Researcher: The target is a TM0106 family RecB-like putative nuclease from Cyanophyceae, possibly just one domain: MELYFDIEAEPERNLDYLLGVVVVDHGQKTEKFYGFMAKDPEEEGLIWQEFVQLIQTYPNAPIYHFSEYERETIKRLGKLYGTPPKVREKILEQCFDLHHYVVNHVICPVESYSLKSLASWLGFQWRDAQASGDQSVCWYDNWLTTGDRQFLELILRYNEDDCRATWILKDWLTKFFAARLN

The starting design is a 66-residue minibinder: NKWGEDGNYELVLIGEVIIPRKDYKKKKRELHKKAMEYDGRPIVFVPPIDKKKIWLIIIVYEERKQ

Predicted starting complex, target first:
């Protein structure tokens, strides 16, 4: 059982509007994406609670993510929305930052140690090749101004693809460690 | 996936060196440059083994042997 976590945020609104998780069950050979989207900025507390509830069903699963932002956000939202300290600390103990790991422990033949560069080098392809964090913020603003649900779908696709790119990187690192042990 | 189990390449350990931790950043830049020049094949793993020293384990993709 493994979880792959990615956040979409808009700094100017001080808002984390999407908490996305891909849950991988190796025993059942299944995976599922959960996209907790704040369709209204006032829903951040609600999606935070939904995220916490999901993680609590998998208390022994590692939570892989790609940057310090995910850990920082867990700390900030947990305090803001009154999550018990033991619950917050348990979630943080499950976290593993793959970006910190590759920057400190692996030298790869890539132009940068971004998720896009690393996962693309490993053969991963985002469904929307032009998507980015900045594009996601633009889609969120367009959603708020127009009410067009197509922008929400674009954000969810991008976020799920980031989670799956993180999974590809983690899977590759596992095989890299196996080669080291031989 | 070109570099996965289904591909024509496997990871092979080709070298190890231990350097002072203070030299890591410079050595990392040098090895990264060589990796880019070598068609992206060389990969270096740096396990945390010591407060004062870094163990550089050089692993590359090589074509699978018959």
């Amino acid at each position: 059982m493994e979880l792959y976590f990615d956040i979409e945020a808009e700094p100017e609104r001080n808002l984390d509007y999407l908490l996305g998780v891909v849950v991988v069950d190796h025993g059942q050979k299944t995976e599922k994406f959960y996209g907790f989207m704040a369709k209204d900025p006032e829903e951040e507390g609600l999606i935070w609670q939904e995220f916490v509830q999901l993680i609590q069903t998998y208390p022994n699963a590692p939570i892989y993510h790609f940057s310090e932002y995910e850990r920082e956000t867990i700390k900030r939202l947990g305090k803001l929305y009154g999550t018990p300290p033991k619950v917050r600390e348990k979630i943080l103990e499950q976290c593993f930052d793959l970006h910190h790991y590759v920057v400190n422990h692996v030298i790869c033949p890539v132009e940068s140690y971004s998720l896009k560069s690393l996962a693309s080098w490993l053969g991963f392809q985002w469904r929307d090749a032009q998507a980015s964090g900045d594009q996601s913020v633009c889609w969120y603003d367009n959603w708020l101004t127009t009410g067009d649900r197509q922008f929400l779908e674009l954000i969810l696709r991008y976020n799920e693809d980031d989670c799956r790119a993180t999974w590809i990187l983690k899977d590759w690192l596992t095989k890299f460690f196996a080669a080291r042990l031989n | 996936n070109k570099w996965g189990e289904d591909g024509n390449y496997e990871l092979v350990l080709i070298g190890e060196v231990i350097i002072p931790r203070k030299d890591y950043k410079k050595k990392k830049r040098e090895l990264h440059k060589k990796a880019m020049e070598y068609d992206g094949r060389p990969i270096v793993f740096v396990p945390p083994i010591d407060k004062k020293k870094i163990w550089l384990i050089i692993i590359v993709y090589e074509e699978r042997k018959q």

How does it sit?

Modeller: All structures and binding outcomes here are computed predictions, not measurements. The binder's second strand pairs with the target backbone at H105 and I107. Its helix covers the target's I107–E111 loop, while its sheet and N-terminal loop meet target W121, W172, F176 and R180.

Researcher: Binder W3 rests against target W121 and hydrogen-bonds to its backbone. Does W3→I damage binding?

Modeller: It does; predicted binding suffers. No reliable pose emerges. Isoleucine lacks the indole's broad face and hydrogen-bond donor, either of which may matter.

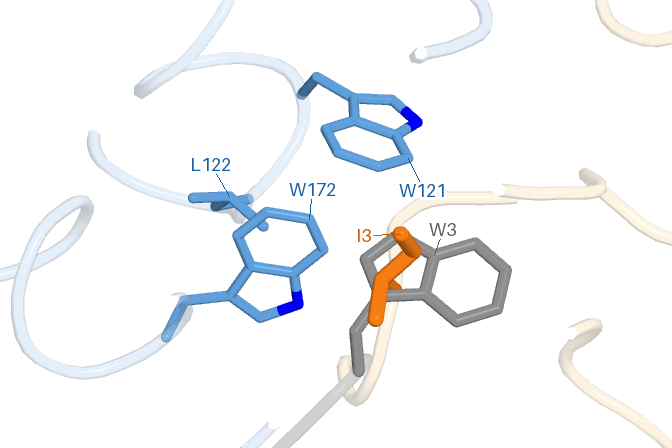
W3→I near target W121, L122 and W172, with the old side chain gray, the new orange and target residues blue. Only one of the repeated predictions is pictured each time, with dashes for its possible hydrogen bonds; only those that persist from model to model count as bonds in the text.

Researcher: In the binder's helix, A35 touches target P109, and M36 touches P109, V110 and E111. Which way does A35→W + M36→W move binding?

Modeller: Downward, in the prediction. The placement becomes uncertain. Two indoles may crowd this loop, though neither can be blamed individually.

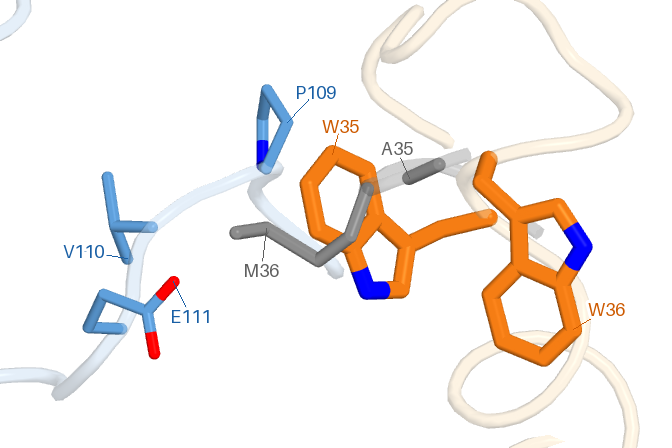
A35→W + M36→W beside target P109, V110 and E111.

Researcher: Y61, on the binder's third strand, contacts target W121 and hydrogen-bonds to W172. Is Y61→F a poorer binder?

Modeller: Yes, it is predicted to be poorer, with no dependable pose. Only the hydroxyl is removed, suggesting that the bond to W172 matters.

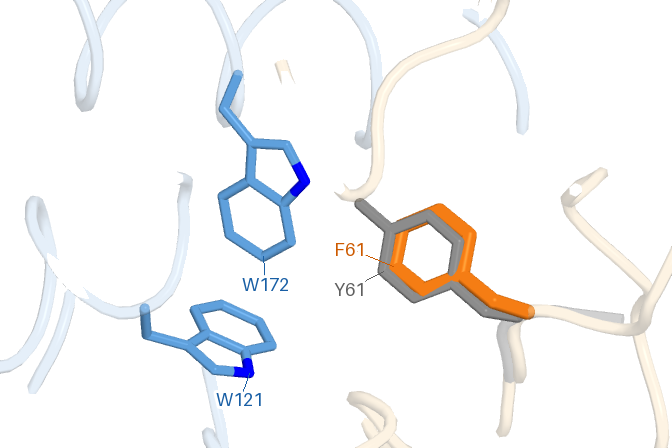
Y61→F with target W121 and W172.

Researcher: Binder loop residue E5 lies against target K175, and M36 against P109–E111. Does E5→R + M36→W weaken binding?

Modeller: Yes, modelled binding weakens, and the pose is again uncertain. Arginine could repel K175. Both variants containing M36→W fare worse, but neither isolates it.

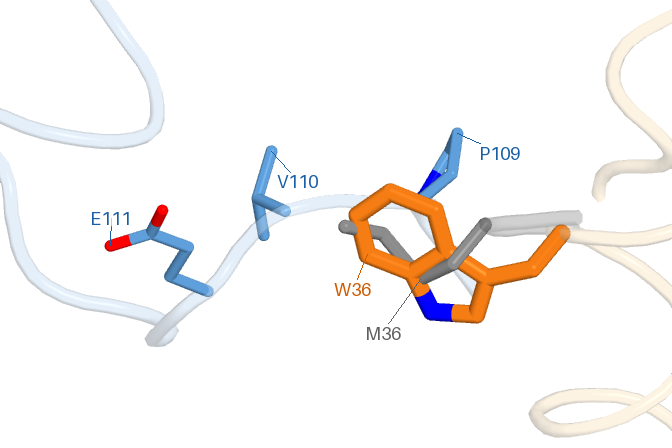
M36→W near target P109, V110 and E111.

Researcher: Second-strand P47 grazes target H105, while third-strand I59 contacts F176 and R180. Is P47→K + I59→T harmful?

Modeller: No, predicted binding improves greatly, making this the incumbent. K47 only brushes R180 and T59 has no stable contact, but binder N1 and K2 now engage target L122, with K2 pairing backbone to backbone. Removing proline might relax the strand, though the replacements cannot be credited separately.

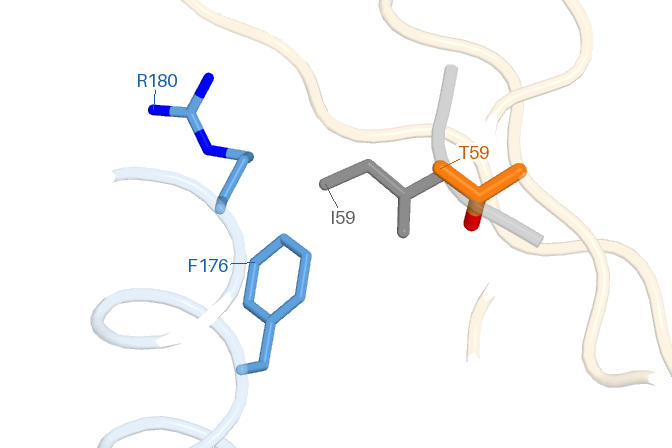
I59→T beside target F176 and R180.

Researcher: The binder's helical H32 hydrogen-bonds to the backbone of target V110. What direction does binding take with H32→L?

Modeller: The prediction falls sharply. Leucine touches I107 but cannot make that bond, and binder A35 loses P109 while M36 loses V110. Histidine probably secures the helix against the loop.

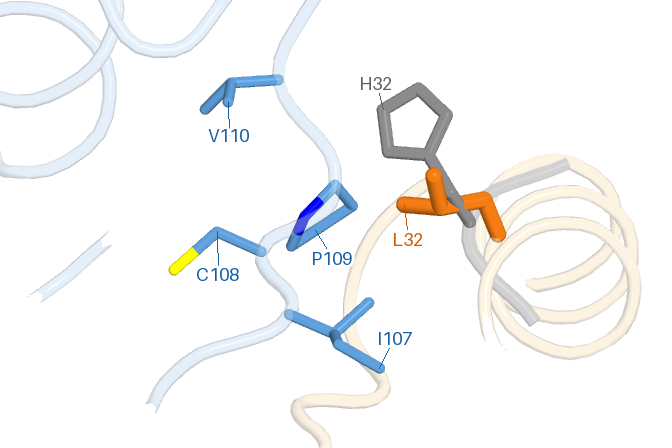
H32→L with target I107–V110.

Researcher: F45, in the binder's second strand, meets target V106 and F176. Is F45→M poorer than the incumbent?

Modeller: No, it is a far better predicted binder and takes over. M45 contacts F176 and F177, while binder I43 gains F176, V46 gains V106 and K47 gains F177. A flexible hydrophobic chain may let the strand settle better than a rigid ring does, despite the loss of E5's salt bridge to target K175.

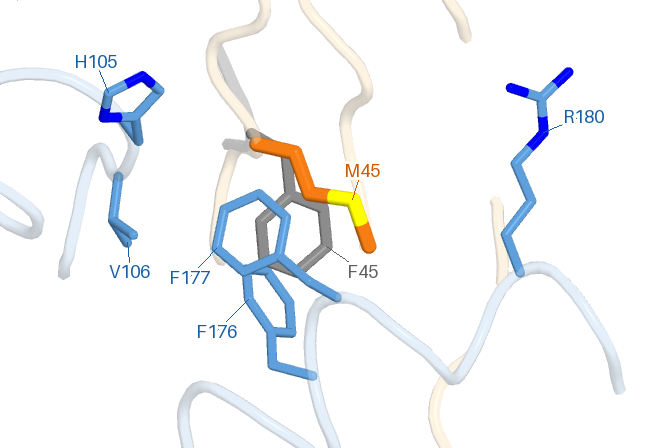
F45→M among target V106, F176 and F177.

Researcher: Binder H32 bonds to target V110, and second-strand V44 lies against I107, sharing a backbone hydrogen bond. Does H32→V + V44→N weaken binding?

Modeller: Yes, severely in the model, leaving no trustworthy pose. Valine cannot supply histidine's bond, and asparagine is a polar, less strand-friendly partner for I107. Either or both could be responsible.

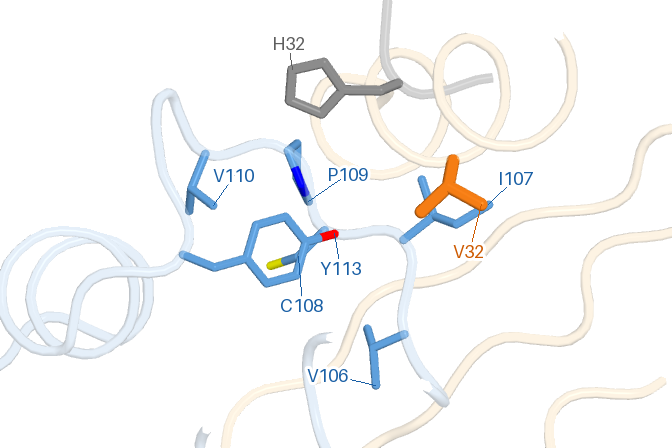
H32→V overlaid on the earlier design's pose, near target I107–V110.

Researcher: P42, early in the binder's second strand, skims target P109. Does P42→M damage binding?

Modeller: It doesn't; predicted binding improves, and this becomes the incumbent. M42 only grazes I107 and P109, so its own contacts explain little. The effect may be indirect: binder N1 reaches target W172, and K2 replaces W3 in bonding to W121's backbone.

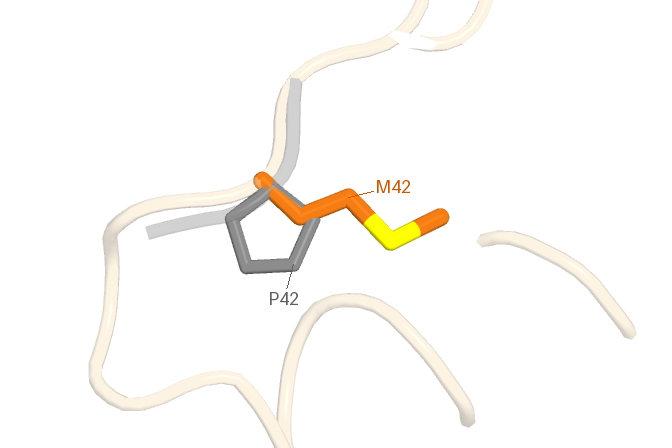
P42→M, with no target residue close enough to be drawn.

Researcher: Y24, in the binder's helix, lightly touches target I107. Which way does Y24→F shift binding?

Modeller: Neither way appreciably, by prediction, so the incumbent stays. Phenylalanine keeps that light touch, and the hydroxyl appears dispensable.

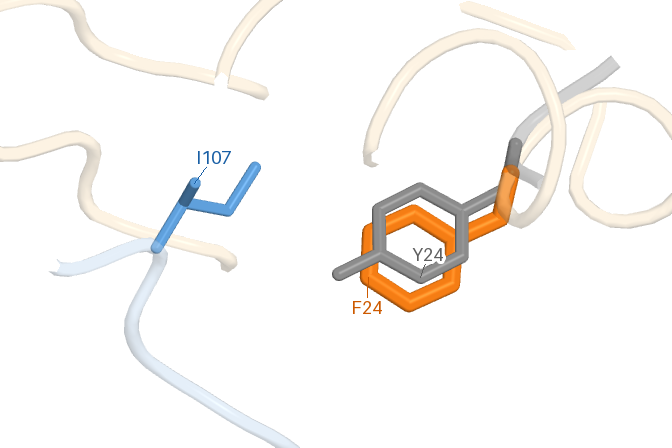
Y24→F near target I107.

Researcher: The binder's first-strand E16 has no lasting target contact, and M45 meets F176 and F177. Is E16→D + M45→F a poorer binder?

Modeller: Yes, it is computed to be poorer. D16 stays off the interface. F45 adds V106 and W172, but binder N1 loses W172 and L11 loses L181. This fits the earlier preference for methionine, although E16→D could contribute.

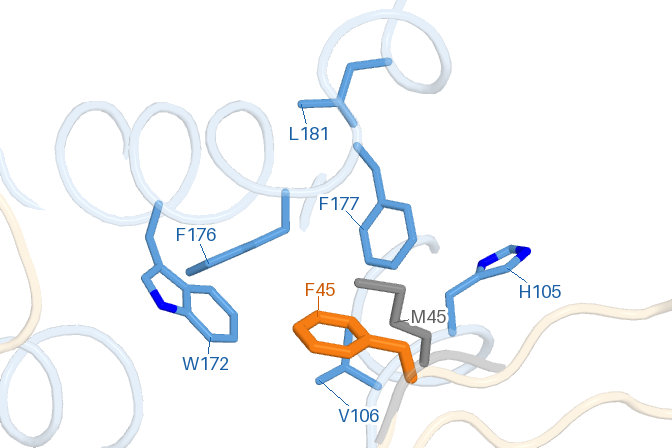
M45→F among target V106, W172, F176 and F177.

Researcher: Binder V46 pairs with target H105's backbone and lies along H105–I107. Does V46→I weaken binding?

Modeller: No, predicted binding looks unaffected, and the incumbent remains. Isoleucine keeps those contacts, plausibly because both residues are beta-branched and suit a strand.

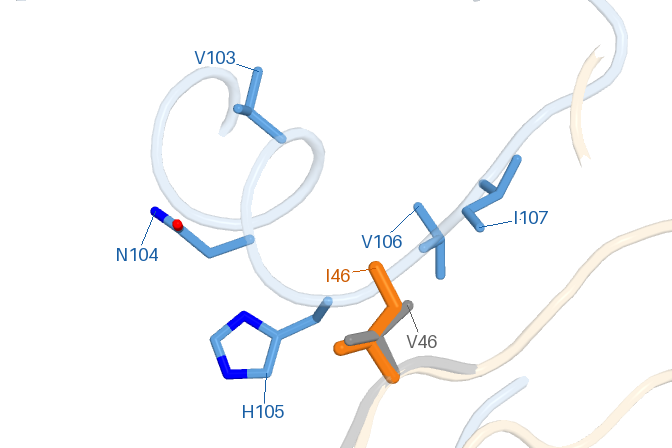
V46→I alongside target H105, V106 and I107.

Researcher: Binder K47 leans on target F177. Does K47→L hurt binding?

Modeller: It doesn't; modelled binding holds steady, and the replacement is not kept. Leucine only brushes F177, so neither lysine's charge nor that close contact seems essential.

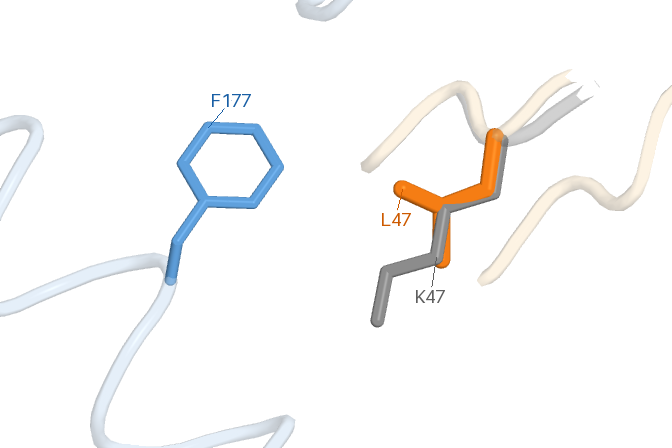
K47→L beside target F177.

Researcher: K2, in the binder's N-terminal loop, hydrogen-bonds to the backbones of target W121 and L122 and touches L122. Where does K2→W take binding?

Modeller: The prediction is about level, leaving the incumbent in place. W2 bonds to W121's backbone and rests against that residue, while binder W3 shifts to L122 and I168. The rearranged contacts apparently compensate for those lost.

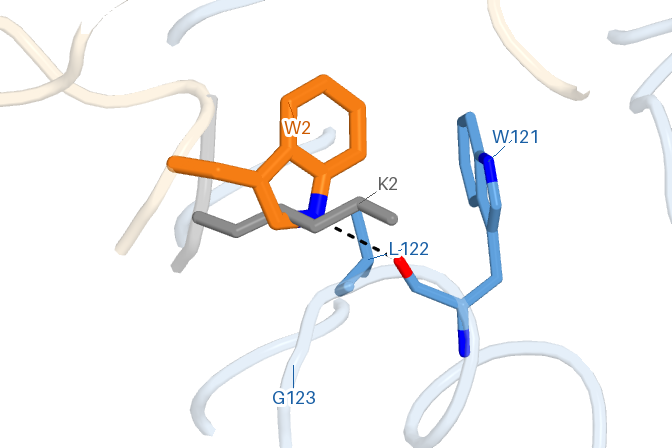
K2→W with target W121, L122 and G123.

Researcher: Binder K2 holds target W121 and L122, and second-strand P48 grazes H105. Is K2→E + P48→F poorer than the incumbent?

Modeller: Yes, far poorer in predicted binding. F48 gains firmer contact with H105, but E2 loses the hydrogen bonds and binder N1 lets go of L122 and W172. Unlike lysine or tryptophan, glutamate has no side-chain donor for a backbone carbonyl. That may explain it, though F48 could share the blame.

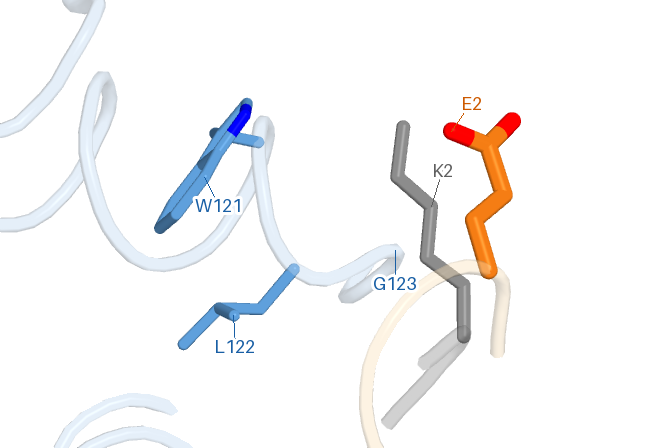
K2→E near target W121, L122 and G123.

Researcher: Binder T59 now touches target L181. Does T59→Y weaken binding?

Modeller: No, computed binding is about the same, so threonine stays. Tyrosine contacts F176 instead, suggesting that this position need not be small.

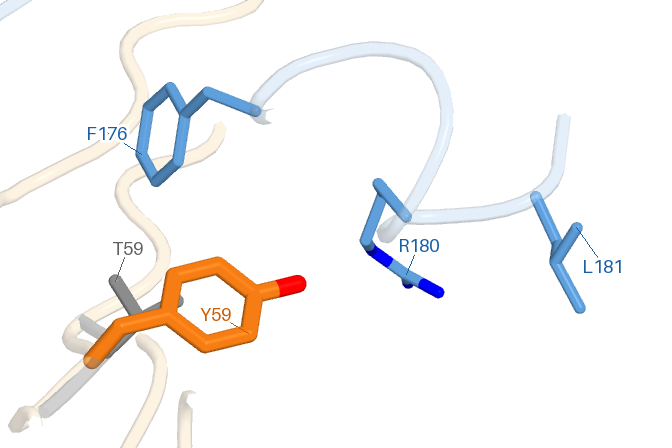
T59→Y with target F176, R180 and L181.

Researcher: Which design is best overall?

Modeller: The one carrying P42→M + F45→M + P47→K + I59→T, with a confidently modelled interface and far better predicted binding than the start: NKWGEDGNYELVLIGEVIIPRKDYKKKKRELHKKAMEYDGRMIVMVKPIDKKKIWLIITVYEERKQ

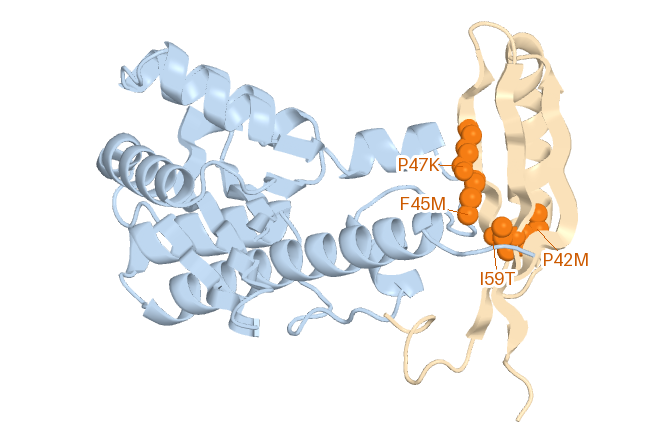
The final complex, with the target pale blue, the binder pale orange and side chains that differ from the start as orange spheres.

Researcher: What does this target want from a binder?

Modeller: The predictions favor a strand paired with target H105 and I107, here through binder V46 and V44, with valine or isoleucine at 46. Beside target F176 and F177, they prefer flexible methionine to phenylalanine at binder 45. Methionine also beats proline at 42.

Around that strand, they favor side chains that can hydrogen-bond: binder H32 to target V110's backbone, Y61 to W172, and lysine or tryptophan at 2 to W121's backbone. Tryptophan is preferred to isoleucine at binder 3, while 24, 47 and 59 tolerate the alternatives tried.

They disfavor purely hydrophobic replacements at binder 32 and 61. On evidence from paired replacements only, they also caution against tryptophans facing target P109, and against glutamate at binder 2, arginine at 5, asparagine at 44 and phenylalanine at 48.